# Shaping a nanobody against a BolA family protein

A methionine, set among leucines and isoleucines on a helix, marks this binding site on a BolA family transcriptional regulator from Alphaproteobacteria. Beside the helix lie a charged strand and a histidine-bearing loop. All structures and binding outcomes here are computed predictions, with no experiment behind them.

Target sequence: MYYNAKYILLQNIIHIMITLLAIETALRALNPTVLKVEDHSYKHANHYKGGDIGVTHIKISIRSDNFSTLTKIQIHQKIYQTLGDILKKGLHAIQIDVL

Starting nanobody: QVQLVESGGGLVQAGGSLRLSCAASGSTSSIDNYGWYRQAPGKQRDFLAVILRDGDAGYADSVKGRFTISRDNAKNTAYLQMNSLKVEDTAVYYCAANLLGGSARLYWGQGTQVTVSS

A model of the two together, with the target as the first chain:
């Protein structure tokens, strides 16, 4: 059975688009006024030709009124708790930029 | 920046067809992929389809064979042709896009309601 590289690329993009939605949806529980989620996985993984597949490294840029009484460490901990099970599957690194 | 505006939603009988449009404005030359998603009442937003810059498309299993995504890059517009509609296709339909340049941030439209009656 043979898979062509174009099918593998398309499946990777579908997975990325689903994963980014899942991350954004989870982070909306923090009631952000600004939320940007950027996939930086291309810096750390081979793409379709034999590397890791999916979202492994992300940058989160976030602002929320819910952070007004929290330290940066507490904000990071809250974000990790909010992402929860998403962290279990291949997400190696999170860069957090609190706005 | 990119803005997306969906249109073409409405009321349709089961078995019918509907074509949605997603008009992009702003930095449209930077658009990489378009996607369509939907959200039924009380449910999470679900992926339906993606179309790559070169026109290759992928679909969720739930709509494969019934829905077709397409794009017209000259018009900065994506489309979703929905055939053989079922009551369970009732949802708000959202267009999304990501931009070239190493960011995979999704830009979202406002959504358009599709209601399929039996």
């Amino acid at each position: 059975m043979y898979y062509n590289a174009k099918y593998i690329l398309l499946q990777n993009i579908i997975h990325i688009m689903i994963t980014l939605l899942a991350i954004e949806t989870a982070l909306r529980a923090l009631n952000p006024t600004v939320l940007k989620v950027e996939d930086h996985s291309y810096k750390h993984a081979n793409h379709y030709k034999g590397g890791d597949i999916g979202v492994t490294h992300i940058k989160i840029s976030i602002r929320s009124d819910n952070f007004s009484t929290l330290t940066k460490i507490q904000i990071h901990q809250k974000i990790y708790q909010t992402l929860g099970d998403i962290l279990k599957k291949g997400l190696h690194a999170i860069q957090i930029d609190v706005l | 920046q990119v803005q997306l505006v969906e249109s073409g939603g409405g009321l349709v009988q089961a078995g019918g067809s509907l074509r949605l449009s997603c008009a992009a404005s702003g930095s449209t030359s930077s658009i990489d992929n378009y996607g369509w998603y939907r959200q039924a009442p009380g449910k999470q937003r679900d992926f339906l389809a993606v179309i790559l810059r070169d026109g290759d498309a992928g679909y969720a299993d739930s709509v494969k064979g019934r829905f077709t995504i397409s794009r017209d890059n000259a018009k900065n517009t994506a489309y979703l042709q929905m055939n053989s509609l079922k009551v369970e296709d009732t949802a708000v339909y959202y267009c999304a896009a990501n931009l070239l340049g190493g960011s995979a941030r999704l830009y979202w439209g406002q959504g358009t309601q599709v209601t399929v009656s039996s």

Numbering is sequential along each chain and follows no antibody scheme. Every mutation is in the nanobody, and each variant is compared with the template, the best design so far.

1. The mutation is N to L at position 98 in CDR3, where the asparagine has no lasting contact with the target. Predicted affinity is higher, and L98 enters the template. The leucine rests on target I16 and M17, probably helping because it brings a nonpolar side chain to a nonpolar surface.

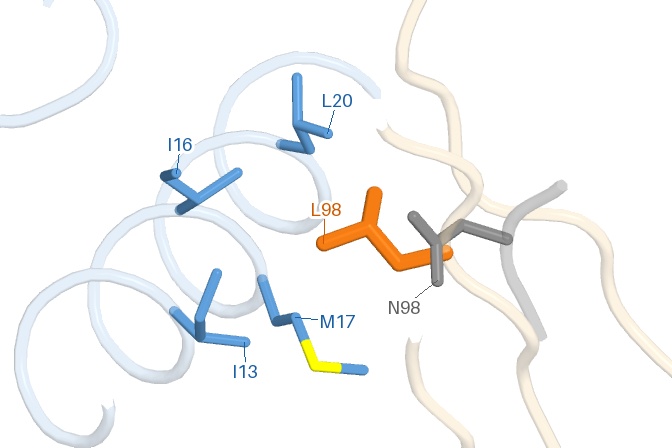
N to L at position 98, with the old side chain in gray, the new one in orange, and target I13, I16, M17 and L20 in blue. Dashes in these pictures mark polar contacts in a single prediction; the text follows the consensus of the predictions, so the two can differ.

2. L to R at position 100 replaces a CDR3 leucine that only grazes target I13. The change is predicted to be neutral, so the template stays. The arginine finds no steady partner, suggesting that neither side chain contributes much in this setting.

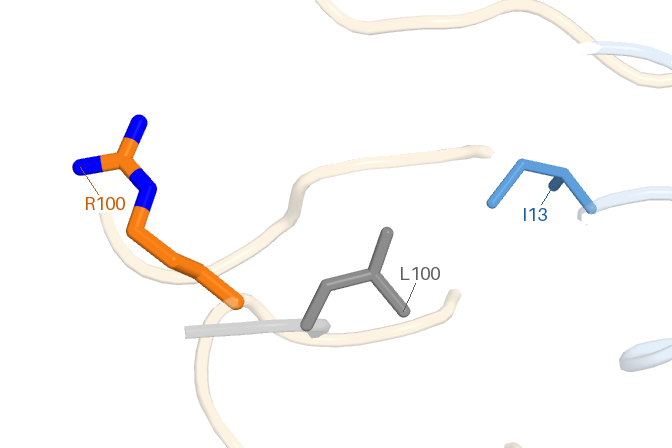
L to R at position 100, with target I13.

3. This variant pairs S to N at position 103 with R to E at position 105, both in CDR3. S103 hydrogen-bonds to target E38 and H40, while R105 lies against target E38 and the like-charged K36. The pair is predicted to bind worse and is dropped. N103 bonds to H40 but not E38, and E105 forms a salt bridge with K36 while sitting close to the negative E38. One repulsion may simply replace another, though the two mutations cannot be judged separately.

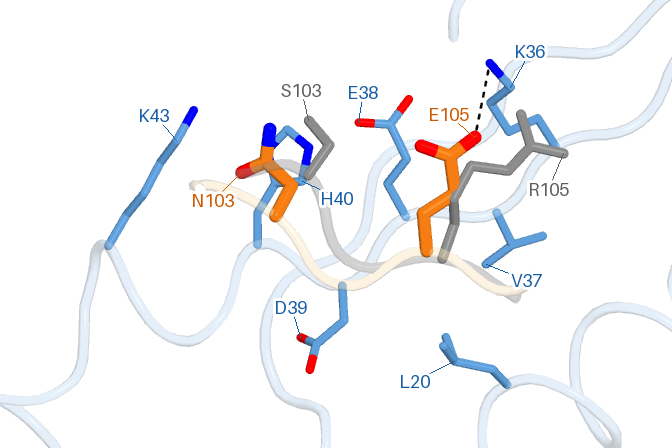
S to N at position 103 and R to E at position 105, with target residues including K36, E38 and H40.

4. N to D at position 33 in CDR1 comes with S to G at position 103. N33 leans on target I13, and S103 bonds to target E38 and H40. The result is a predicted gain, and both are carried forward. Each new residue touches the target only lightly, but binder G102 gains a backbone hydrogen bond to H40, and binder L98 reaches I13. Glycine may let the loop settle more comfortably, although the credit could belong to either mutation.

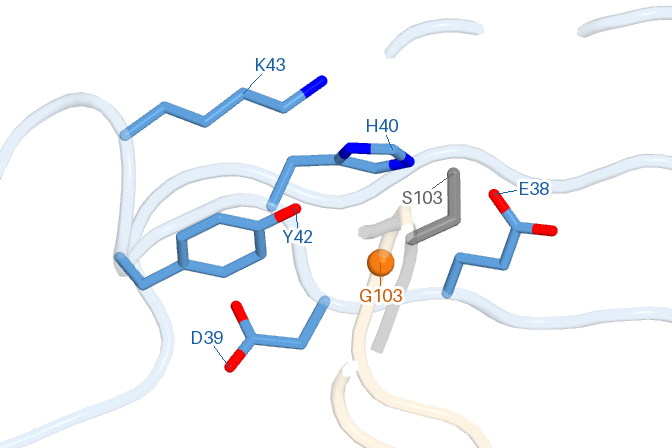
S to G at position 103, with target E38, D39, H40, Y42 and K43.

5. G to L at position 35 changes a CDR1 glycine that just brushes target M17. A large predicted loss follows, and the glycine stays. No reliable complex emerges, so the cause is uncertain, but leucine may occupy space that the methionine needs.

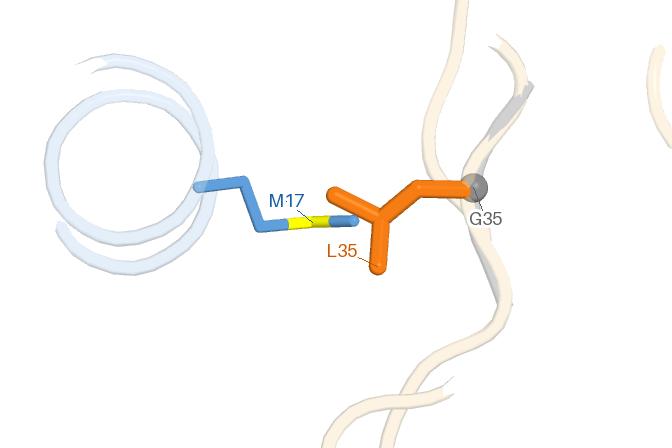
G to L at position 35, laid onto the template's pose beside target M17.

6. Two CDR3 mutations come together: G to Y at position 101 and L to Y at position 106. G101 has no steady contact, whereas L106 sits against target M17 and L20. The variant is predicted to bind far worse and is discarded. It cannot be placed on the target with confidence. A ring at 106 might crowd the helix, or losing G101 might distort the loop.

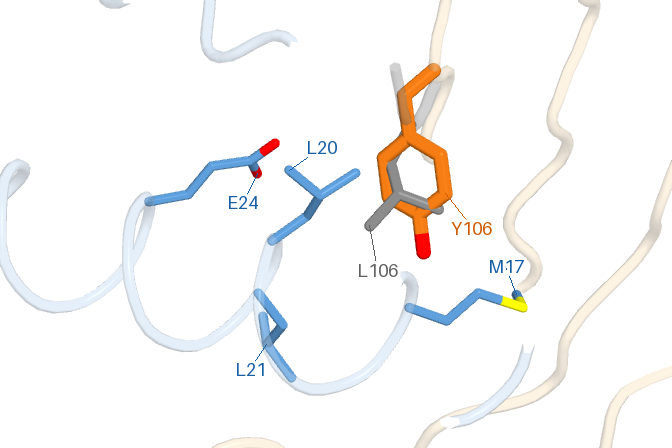
L to Y at position 106, laid onto the template's pose with target M17, L20, L21 and E24.

7. G to N at position 103 alters the glycine that skims target E38, D39, H40 and Y42. Predicted affinity is lower, so G103 remains. The asparagine hydrogen-bonds to target H40 and K43, but the backbone bond from binder G102 to H40 disappears. The new side-chain bonds apparently fail to make up for a less favorable loop shape.

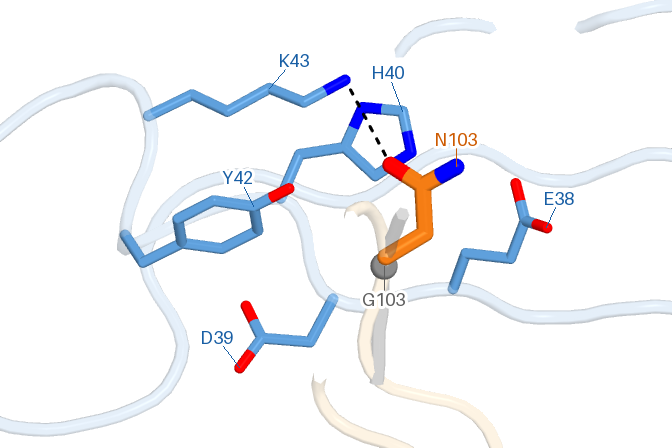
G to N at position 103, with target E38, D39, H40, Y42 and K43.

8. G to T at position 35 again replaces the glycine lightly touching target M17. This is predicted to be strongly deleterious and is not kept. As with leucine, there is no dependable binding pose. Threonine is smaller and more polar, which suggests that even a modest side chain does not fit.

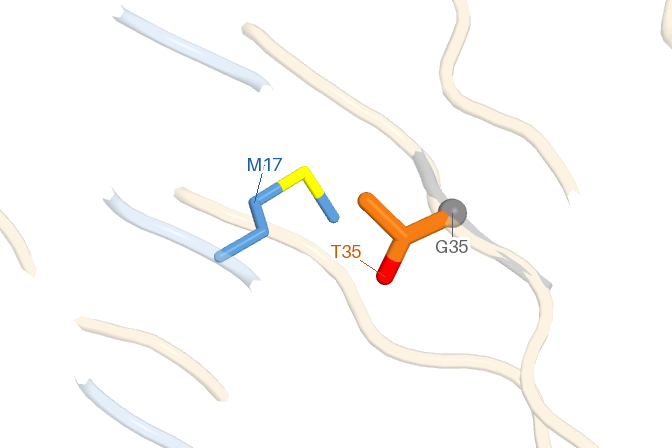
G to T at position 35, overlaid on the template's pose near target M17.

9. In CDR2, L to Y at position 52 accompanies D to N at position 54. L52 nestles against target L9, L10 and I13, and D54 makes slight contact with target K6. Predicted affinity is much lower, leaving the template unchanged. The pose is too uncertain to interpret. Tyrosine may be too bulky for this patch, or removing a negative charge near K6 may be costly.

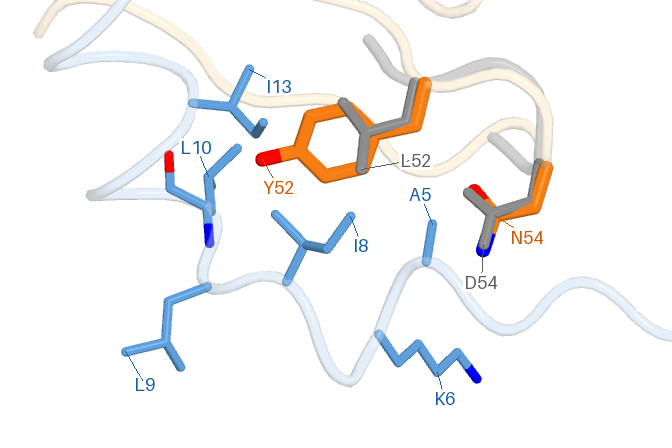
L to Y at position 52 and D to N at position 54, with target residues including K6, L9, L10 and I13.

10. D to V at position 33 replaces an aspartate at the edge of target I13. The outcome is a predicted loss, and D33 is retained. Valine packs more fully on I13, and binder L106 reaches target L21, yet binder G102 loses its bond to target H40. Position 33 may therefore matter through its influence on CDR3.

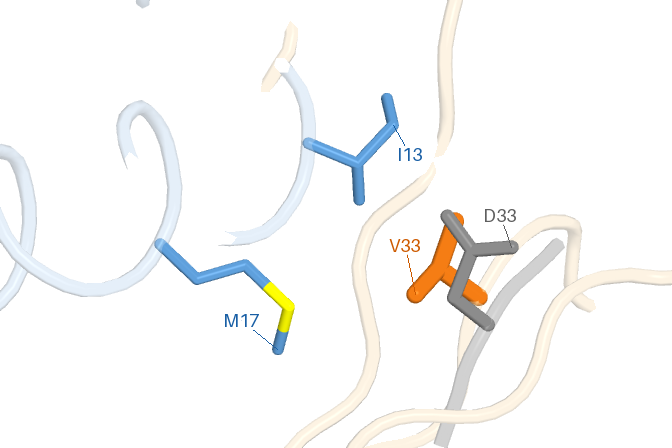
D to V at position 33, with target I13 and M17.

11. R to N at position 105 removes the arginine lying along target K36 and E38. The mutation is predicted to be deleterious, so R105 stays. Asparagine still touches E38 but loses K36. Arginine's reach and its attraction to E38 plausibly outweigh repulsion from the lysine, a reading that also fits variant 3.

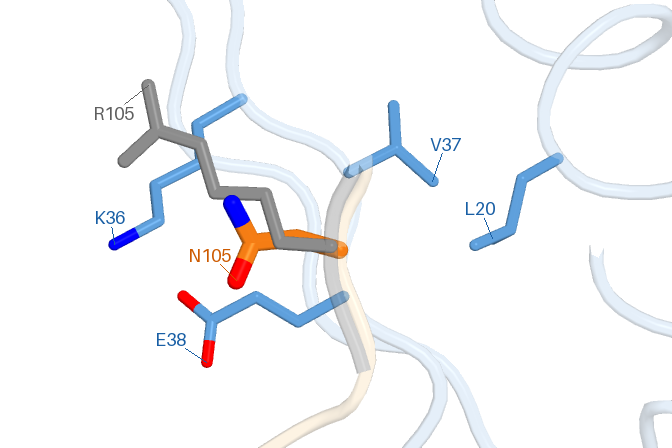
R to N at position 105, with target L20, K36, V37 and E38.

12. V to L at position 50 in CDR2 is combined with L to F at position 100. V50 contacts target I14 and M17, and in this template L100 rests on target I13. The predicted loss is large, and neither is adopted. L50 adds I13 and F100 reaches target Y48, but binder Y37 loses its hydrogen bond to the M17 backbone, and binder L52 leaves I13. Extra bulk at either position may displace the helix.

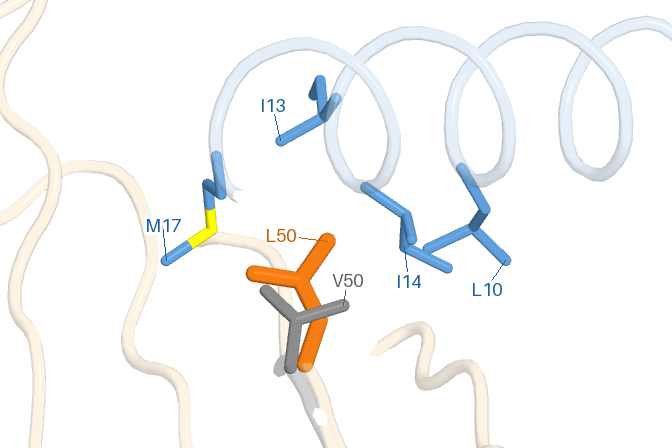
V to L at position 50, with target L10, I13, I14 and M17.

13. L to R at position 100 returns, now on a template carrying D33 and G103, where the leucine lies against target I13. This variant is predicted to bind better and becomes the template. Arginine keeps the I13 contact, while binder L52 loses its own. These contacts do not explain the gain, but comparison with variant 2 suggests that the effect depends on the surrounding sequence.

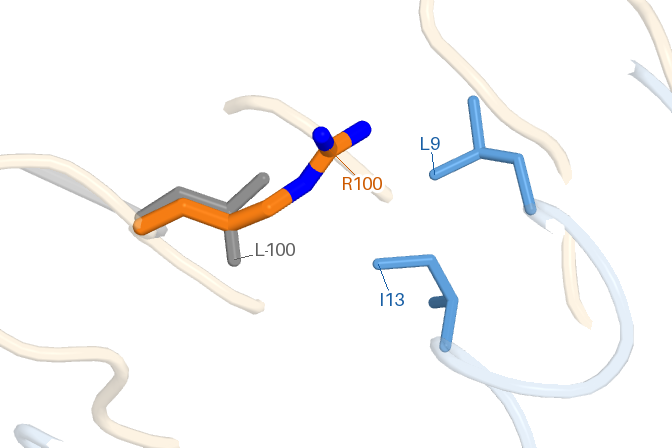
L to R at position 100, with target L9 and I13.

14. V to F at position 50 enlarges the side chain seated on target I14 and M17. Predicted affinity is far lower, and valine is kept. The ring also reaches target L10 and I13, while binder D33 loses its contact with I13. Together with variant 12, this suggests that valine already fills the space and that added contacts come at the cost of fit.

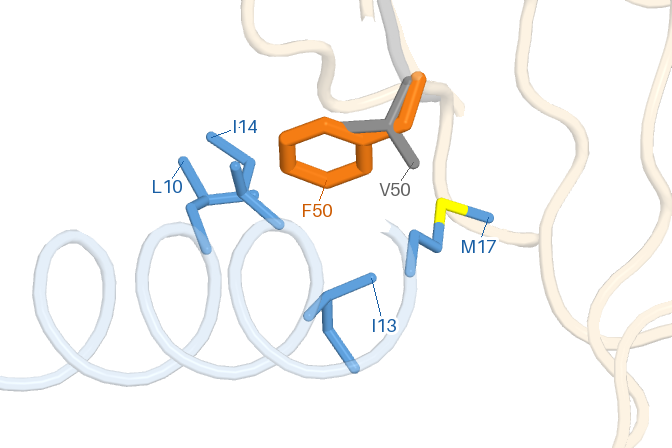
V to F at position 50, with target L10, I13, I14 and M17.

15. G to I at position 35 is joined by D to A at position 56 in CDR2. G35 grazes target M17, and D56 lightly touches target K6 and L10. The pair is predicted to be strongly deleterious and is set aside. No trustworthy pose results. The other mutations at position 35 make isoleucine the likelier cause, while alanine's own effect remains unknown.

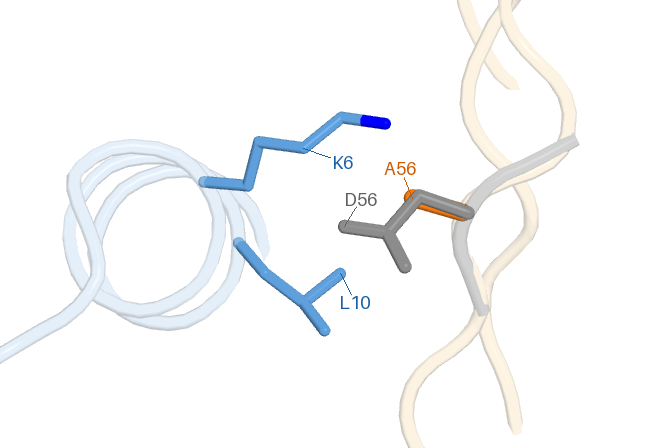
D to A at position 56, laid onto the template's pose with target K6 and L10.

16. G to D at position 58 changes a CDR2 glycine in faint contact with target L10 and I14. The variant is predicted to bind worse, and the template stands. Aspartate presses against both residues and hydrogen-bonds to target Q11. Holding a charge against nonpolar side chains probably costs more than that bond returns.

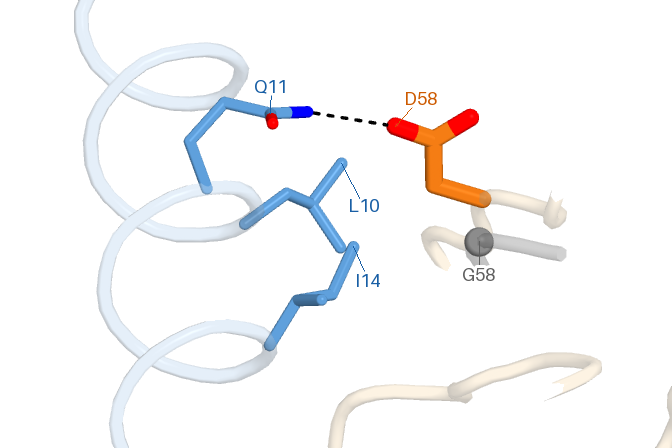
G to D at position 58, with target L10, Q11 and I14.

The best design overall is variant 13, which is predicted to bind far better than the start and has a confidently modelled interface. It carries N to D at position 33, N to L at position 98, L to R at position 100 and S to G at position 103.

Final nanobody: QVQLVESGGGLVQAGGSLRLSCAASGSTSSIDDYGWYRQAPGKQRDFLAVILRDGDAGYADSVKGRFTISRDNAKNTAYLQMNSLKVEDTAVYYCAALLRGGGARLYWGQGTQVTVSS

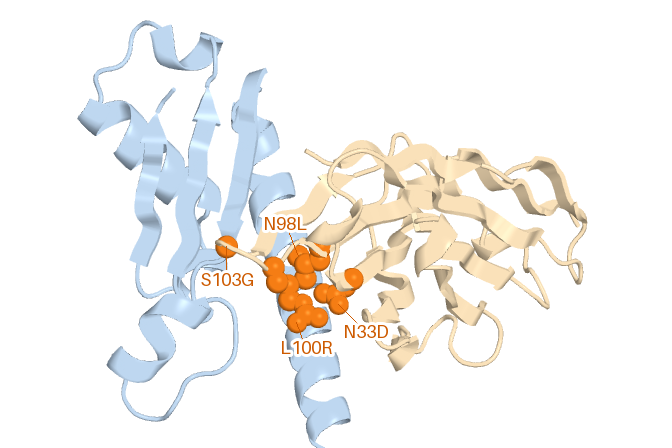
The final complex, with the target in pale blue, the nanobody in pale orange and the side chains that differ from the start as orange spheres.

The predictions favor a closely fitted nonpolar surface along the target helix from L9 to L21, centered on M17. Binder V50, L52, L98 and L106 supply it, together with framework Y37, F47 and W108. Polar links complete the modelled interface: binder Y37 bonds to the target M17 backbone, W108 to target E24 and the A104 backbone to that of target D39, while D54 forms a salt bridge with target K6.

Among the binder residues tried, the predictions prefer glycine at 35, 58 and 103, valine at 50, leucine at 98, aspartate at 33 and arginine at 105, with arginine at 100 helping once D33 and G103 are present. They disfavor a side chain at 35, extra bulk at 50 and a negative charge at 58. Tyrosines at 52 and 106 are also suspect, though each appears only alongside another mutation. Throughout, they favor leaving room for the helix and preserving backbone hydrogen bonds over simply adding contacts.